Ribosome-binding factor A is a small bacterial protein that helps the small ribosomal subunit mature. The site considered here spans several helical segments and a loop, and the binder was an antibody Fv. All structures and effects described are predictions, and none rests on a measurement.

Target sequence: MKKKSSRLIRINEEIKKELSNLIRTELKDPRVNPMTTVVNVHTTSDLKHCKVFISVLGNEEDKEETVNALNKASSFIRTEIARLINLRNTPELKFIKDDSIEQSIHMSKIIDEISKKDE

Starting Fv: VH: EVQLVQSGAELKKPGESLKISCKASGYIFTEFFIVWVRQMPGEGLEWMGSIFPGDSDTRYSLSFEGRVTFSVDKSTTTAYLQWSSLKVSDSAIYYCARETVNLFSIFGFDPWGQGTLVTVSS VL: DIVMTQSPSSLSASVGDRVTITCRASQSVRNALNWYQQKPGKAPKVLIYAASNLQSGIPSRFSGSGSGSHFTLTISSLQPEDFATYYCQENLKLFTATFGQGTKVEIK

Co-folded model of the target and the binder:
Amino acid sequence: MKKKSSRLIRINEEIKKELSNLIRTELKDPRVNPMTTVVNVHTTSDLKHCKVFISVLGNEEDKEETVNALNKASSFIRTEIARLINLRNTPELKFIKDDSIEQSIHMSKIIDEISKKDE
Amino acid sequence: EVQLVQSGAELKKPGESLKISCKASGYIFTEFFIVWVRQMPGEGLEWMGSIFPGDSDTRYSLSFEGRVTFSVDKSTTTAYLQWSSLKVSDSAIYYCARETVNLFSIFGFDPWGQGTLVTVSS
Amino acid sequence: DIVMTQSPSSLSASVGDRVTITCRASQSVRNALNWYQQKPGKAPKVLIYAASNLQSGIPSRFSGSGSGSHFTLTISSLQPEDFATYYCQENLKLFTATFGQGTKVEIK
């Protein structure tokens, strides 16, 4: 099985870093729970799609409201990320709530399988 | 230019159904809320609710839930406001407006449609 | 539920006067407060957003101030074209909004 490229790993690390910073310091909307954390980031090998796994402190309603707000704003967040990261193409962002460690691991495996198909 | 163009005035009788439209142009329709606002004769502005065309997520103010339906057609970039059974008290001007979903800043509703006059009389 | 209360309900003023309209929220809306102008027979248009930011294309005689639960719209030198009704509106939480009842400004 071929390993993910070192470029893809660096892209994921940069996206995670910048998203974490934006969410912590720049978001002003109260619908985004301030205890929101980027857990993991998975970008497809063609660099078109990026899944962002989010942990939100609070009840299921708070988690769902935060994820919904982030997904509605994903085009604006993508634009901010593109400005901060020097990529030719910035991937489309999809925010996914992190329900459990097991669910996060399962989703990571599914994303990797989709990435291999897209190659 | 960003524009919202609404359908023309309507004269209806109580009990009739009605669907009015708000055609959007000049921006990416699926990335902003469409907001509906009522203005009864001689009165102020009243938020009815909002719809996000990107996923059709919809929220009604308490006063309008169950009274109206919002919908969108992404292929024509058009939002709709619909009554199944009009009342005389629905006589008003109805505006659509655009609201950003920008989580980094607060903005007002911009632009507004020109309004649709709905008159319901026996 | 947030209640937005404007005062006064109406006022008359002369060309050149300084006019102040207030808007109070029943609970804090931070800076999520916008001001609109509506002329008779026309759609509203935004003047001020996020409490104090002047919308592009709006004359600099309009200004907004305040935060939390108390806000003001000021017209520094009233012009004949400023005859209109003015509304404050909060949108602290997306997917919700509340308008004040409006303030009618008449030119003497």
């Amino acid at each position: 099985m071929k390993k993910k490229s070192s470029r893809l790993i660096r892209i994921n690390e940069e996206i995670k870093k910048e998203l974490s910073n934006l969410i912590r310091t720049e978001l002003k909307d109260p619908r985004v729970n301030p205890m929101t954390t980027v857990v993991n980031v998975h970008t497809t090998s063609d660099l078109k799609h990026c899944k962002v796994f989010i942990s939100v402190l609070g009840n299921e309603e708070d988690k769902e409201e935060t994820v919904n707000a982030l997904n509605k704003a994903s085009s604006f967040i993508r634009t901010e990320i593109a400005r901060l990261i020097n990529l030719r193409n910035t991937p489309e962002l999809k925010f996914i709530k992190d329900d459990s460690i097991e669910q996060s691991i399962h989703m990571s495996k599914i994303i990797d399988e989709i990435s291999k198909k897209d190659e | 230019e960003v524009q919202l163009v609404q359908s023309g005035a309507e004269l209806k009788k109580p009990g009739e159904s009605l669907k009015i439209s708000c055609k959007a142009s000049g921006y990416i329709f699926t990335e902003f809320f469409i907001v509906w606002v009522r203005q009864m004769p001689g009165e102020g502005l009243e938020w009815m609710g909002s719809i996000f065309p990107g996923d059709s997520d919809t929220r009604y103010s308490l006063s309008f839930e169950g009274r109206v339906t919002f919908s969108v057609d992404k292929s024509t970039t058009t939002a709709y406001l619909q009554w199944s059974s009009l009342k005389v008290s629905d006589s008003a001007i109805y505006y659509c407006a655009r609201e950003t979903v920008n989580l980094f800043s607060i903005f007002g509703f911009d632009p507004w449609g020109q309004g649709t006059l709905v008159t319901v009389s026996s | 539920d947030i209640v937005m209360t404007q005062s006064p309900s109406s006022l008359s003023a002369s060309v050149g006067d300084r006019v102040t309209i207030t808007c109070r929220a029943s609970q804090s809306v931070r800076n999520a407060l916008n001001w609109y102008q509506q002329k008779p027979g026309k759609a509203p248009k935004v003047l001020i957003y996020a409490a104090s930011n002047l919308q592009s294309g709006i004359p600099s005689r309009f200004s907004g101030s305040g935060s939390g639960s108390h806000f003001t719209l000021t017209i520094s030198s009233l012009q004949p074209e400023d005859f209109a009704t003015y509304y404050c509106q909060e949108n602290l939480k997306l997917f919700t909004a509340t308008f004040g009842q409006g303030t009618k400004v008449e030119i003497k």

Numbering is sequential along each chain. Antibody residues are marked VH or VL, and unmarked residues belong to the target. Each design was compared with its parent, the best design up to that point.

The first design combined VH Leu103Gln/VL Phe95Leu. In CDR-H3, VH Leu103 had touched Asp29, Ala69, Leu70 and Ala73 and made a backbone hydrogen bond with Lys28, while VL Phe95 lay against Lys72. The design came out behind in the prediction. VH Gln103 added a backbone bond to Asp29, but VL Leu95 only grazed Arg31 and Lys72. Either a polar amide in largely nonpolar surroundings or the missing aromatic ring could have been responsible.

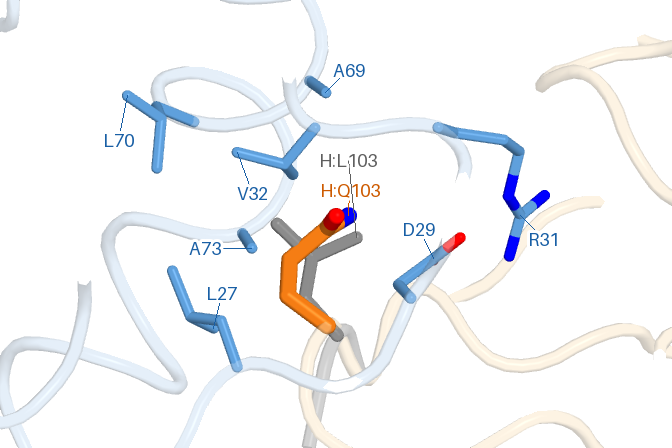
VH Leu103Gln near Leu27, Val32, Ala69 and Ala73, with the old side chain gray, the new one orange and target residues blue. In every panel, a dashed line is a polar contact in that particular model; the discussion ignores those that don't recur across predictions.

VH Leu103Val/VL Thr96Val replaced the same leucine, along with a threonine that had no steady target contact. This pair outperformed the parent in silico and was carried forward. VH Val103 nestled among Leu27, Asp29, Val32, Ala73 and Ile77, with backbone bonds to Lys28 and Asp29, and VH Ile106 met Pro30. A compact hydrophobic group may suit this hollow, although VL Val96, also without steady contact, could have helped indirectly.

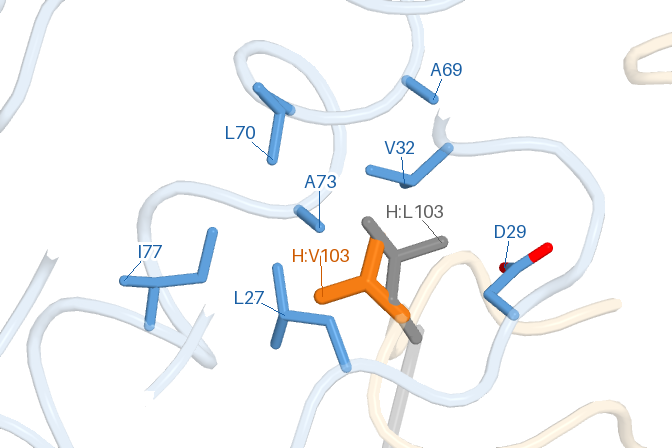
VH Leu103Val among Leu27, Val32, Ala73 and Ile77.

VH Thr100Ser removed a methyl group from a residue that brushed Arg31 and Phe76. The result was a predicted loss. Serine kept only the faint contact with Arg31; threonine's branching may have helped hold CDR-H3 in shape.

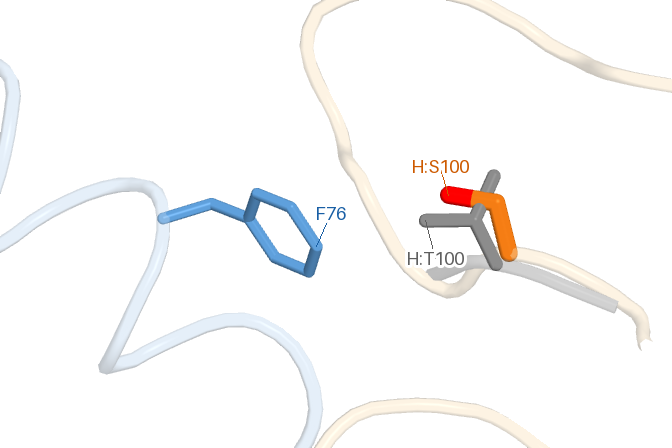
VH Thr100Ser beside Phe76.

VH Val101Ile lengthened a side chain that rested against Ala69, Lys72 and Ala73. The design was expected to be a stronger binder and became the parent. Isoleucine touched these residues only lightly, along with Asp29, Arg31 and Phe76, while VH Val103 reached Ala69 and VL Asn91 gained a backbone hydrogen bond to Arg31. The benefit may have come from a resettling of neighboring residues.

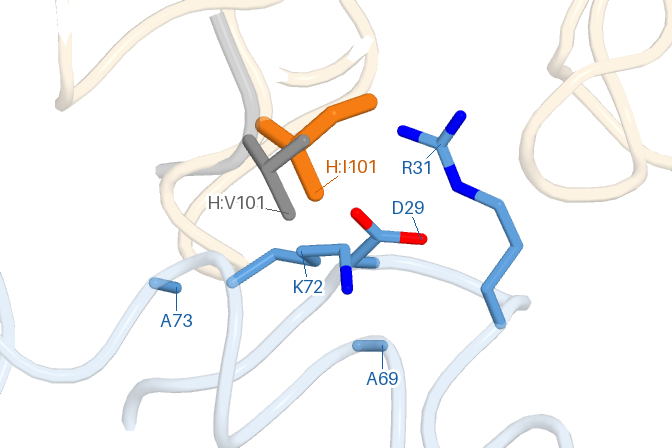
VH Val101Ile with Asp29, Arg31, Ala69, Lys72 and Ala73.

VH Ile106Pro replaced the side chain lying against Pro30. It underperformed in silico. Proline met Lys28 instead, and although VH Thr100 gained a backbone bond to Arg31, VL Asn91 lost its own and VH Phe104 left Leu27. Reduced cover over Pro30 was one plausible cost.

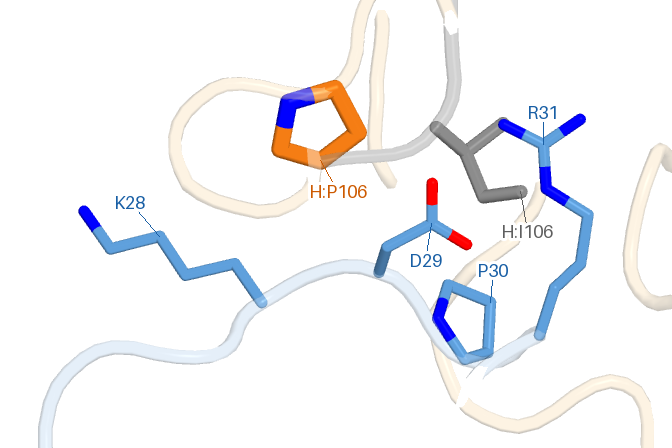
VH Ile106Pro beside Lys28, Asp29, Pro30 and Arg31.

VH Phe32Trp/Asp55Ile altered a ring in contact with Phe76 and a carboxylate that formed a salt bridge with Lys72. A large predicted loss followed, and the complex could not be modelled reliably. Isoleucine cannot pair with a charge, and tryptophan may have been too bulky, but the two effects were not separated.

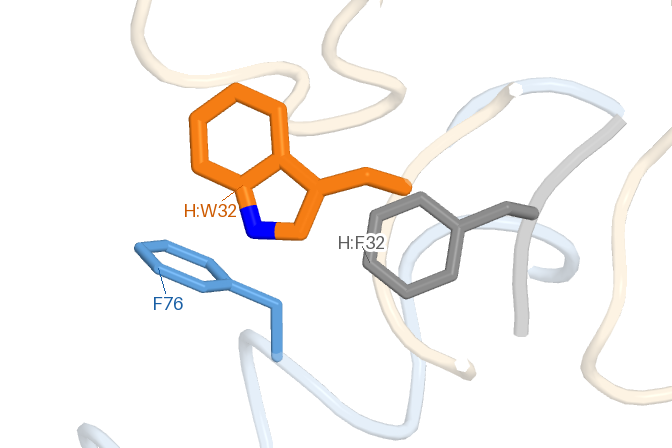
VH Phe32Trp beside Phe76.

VL Asn91Asp put a negative charge on the CDR-L3 residue that had a backbone hydrogen bond to Arg31. This design fell far behind in the prediction. No dependable binding arrangement emerged, so contacts offered no explanation. A nearby arginine evidently did not guarantee that an acid would be welcome.

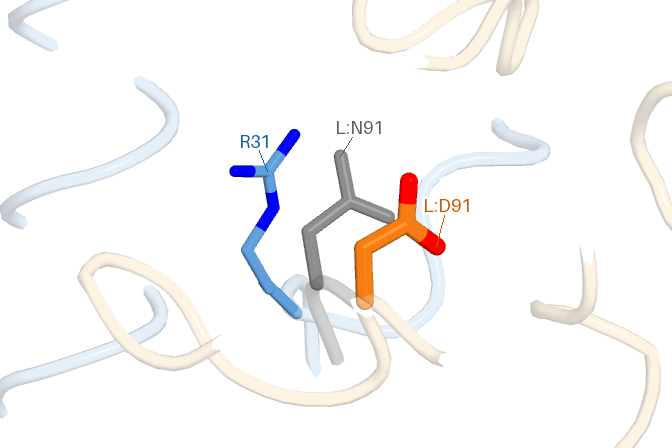
VL Asn91Asp near Arg31.

VH Phe52Glu/VL Asn91Tyr changed that asparagine together with a ring that lay against Lys72. The design was expected to be a much weaker binder. VH Glu52 formed a salt bridge with Lys72 and VL Tyr91 covered Pro30 and Arg31, but VH Glu31 lost Ser75 and VH Phe32 lost Phe76. A third acid beside VH Asp55 and VH Asp57 may have unsettled this edge of the interface, though neither edit was tested alone.

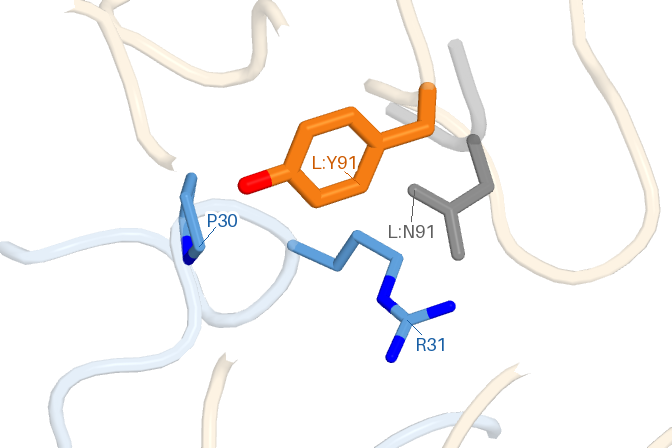
VL Asn91Tyr with Pro30 and Arg31.

VH Phe52Asn/Val103Gly removed both the ring against Lys72 and the valine in the hollow between Leu27 and Ala73. It underperformed badly in silico, leaving the Fv's placement uncertain. Both edits stripped away nonpolar surface, and glycine may also have loosened CDR-H3.

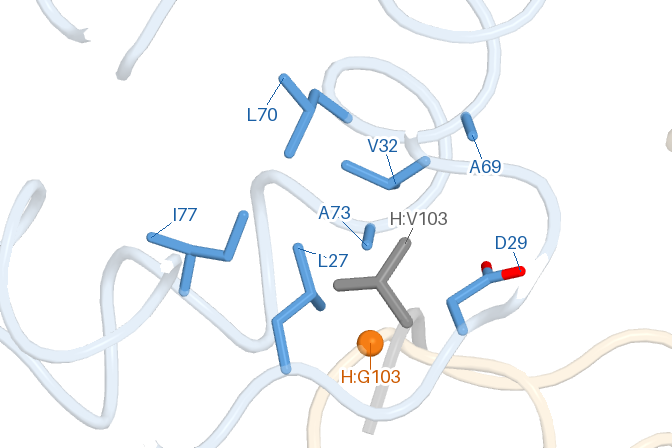
VH Val103Gly among Leu27, Val32, Ala69, Ala73 and Ile77.

VH Asp55Gln/VL Asn31Lys neutralized a salt-bridge partner of Lys72 and changed a residue that skimmed Pro30. The predicted loss was large, again without a trustworthy model of the complex. Both edits made the Fv more positive, which may be unfavorable opposite Lys72 and Arg31.

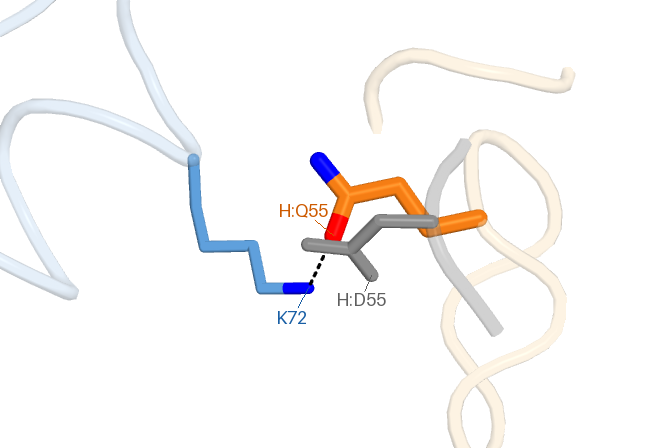
VH Asp55Gln near Lys72.

VH Ile106Pro/VL Asn91Trp revisited the isoleucine on Pro30 and the asparagine bonded to Arg31. The combination came out ahead in the prediction and became the parent. VH Pro106 again met Lys28, while VL Trp91 lay across Pro30 and Arg31. Since the proline alone had been a predicted loss, tryptophan made the difference in this background, perhaps by covering the surface that isoleucine had vacated. Whether the proline was needed remained unknown.

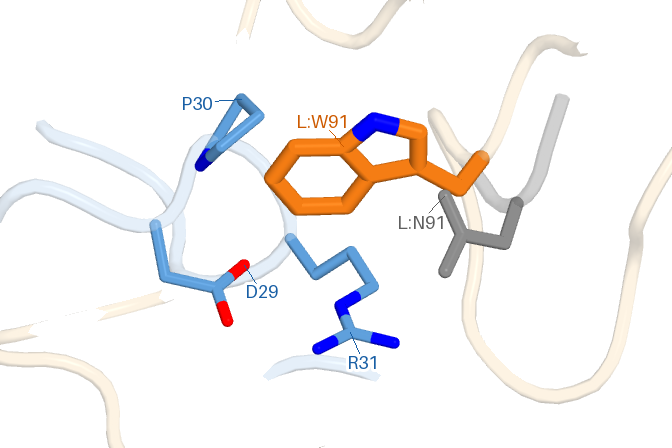
VL Asn91Trp with Asp29, Pro30 and Arg31.

VH Phe104Tyr/VL Phe95Tyr added a hydroxyl to each of two rings, the first set among Leu22, Glu26, Leu27, Ile77 and Glu80, the second against Lys72. The design came out far behind in the prediction. VH Tyr104 kept the same neighbors and VL Tyr95 gained a hydrogen bond to Lys72, while VH Ile101 lost Phe76 and VH Val103 exchanged Val32 for Ile77. These modest shifts hardly explained the size of the effect, although burying a hydroxyl at either site could be costly.

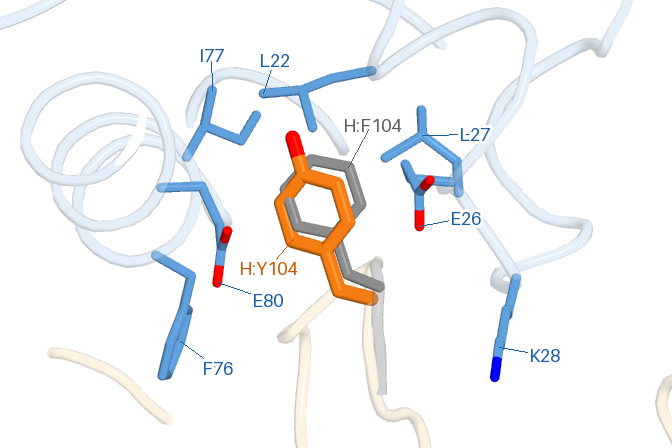
VH Phe104Tyr among Leu22, Glu26, Leu27, Ile77 and Glu80.

VH Asn102Ile replaced a polar residue resting on Phe76. The outcome was a large predicted loss. Isoleucine lay against Asp29, Val32 and Ala69 instead, and VH Val103 and VH Phe104 met Phe76. Lost were the VH Glu31 bond to Ser75, the VH Phe32 contact with Phe76 and the VH Thr100 bond to Arg31. The new hydrophobic group seemed to have pulled CDR-H3 out of register.

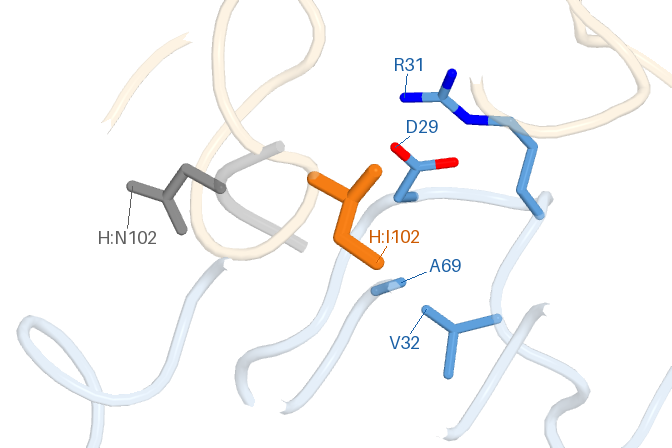
VH Asn102Ile with Asp29, Arg31, Val32 and Ala69, the old binder being superimposed on the new pose.

VH Glu31Gln/Phe52Tyr changed a glutamate that hydrogen-bonded to Ser75 and touched Phe76, together with the ring against Lys72. The design was expected to be a weaker binder. Both residues kept their contacts, and VH Tyr52 added a hydrogen bond to the Lys72 backbone, so the contacts did not account for the result.

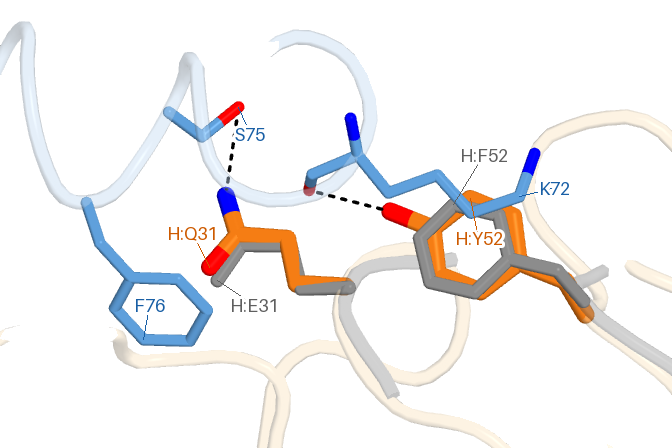
VH Glu31Gln/Phe52Tyr with Lys72, Ser75 and Phe76.

The best design overall carried VH Val101Ile/Leu103Val/Ile106Pro and VL Asn91Trp/Thr96Val. It far outperformed the starting Fv in silico, and its interface was modelled with confidence.

Final Fv: VH: EVQLVQSGAELKKPGESLKISCKASGYIFTEFFIVWVRQMPGEGLEWMGSIFPGDSDTRYSLSFEGRVTFSVDKSTTTAYLQWSSLKVSDSAIYYCARETINVFSPFGFDPWGQGTLVTVSS VL: DIVMTQSPSSLSASVGDRVTITCRASQSVRNALNWYQQKPGKAPKVLIYAASNLQSGIPSRFSGSGSGSHFTLTISSLQPEDFATYYCQEWLKLFVATFGQGTKVEIK

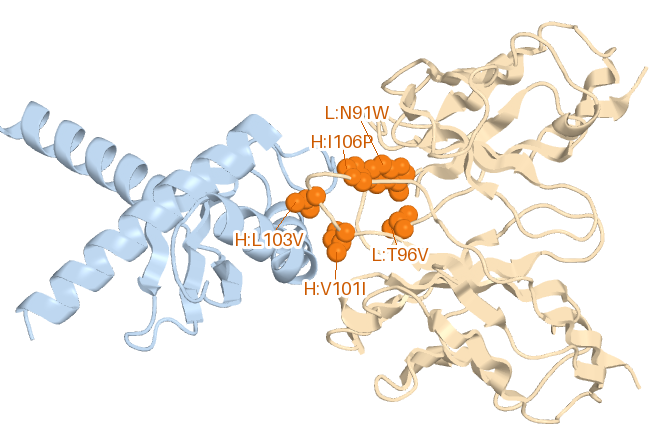
The final complex, with the target pale blue, the binder pale orange and side chains that differ from the start as orange spheres.

The predictions favored an interface centered on a nonpolar CDR-H3: isoleucine at VH 101 against Ala69, Lys72, Ala73 and Phe76, valine at VH 103 with backbone bonds to Lys28 and Asp29, and phenylalanine at VH 104 among Leu22, Leu27 and Ile77. Threonine at VH 100 and asparagine at VH 102 were preferred to the alternatives tried. Lys72 was best served by the rings of VH Phe33, VH Phe52 and VL Phe95 and the charges of VH Asp55 and VH Asp57, with VH Glu31 and VH Phe32 holding Ser75 and Phe76 nearby. Over Pro30 and Arg31, the predictions favored tryptophan at VL 91, tested only alongside VH Pro106.

They argued against an acid at VL 91, isoleucine at VH 102 and proline at VH 106 on its own. On the less direct evidence of paired edits, they also discouraged removing the VH Asp55 charge or making the interface's phenylalanines more polar, even when this added a hydrogen bond or salt bridge.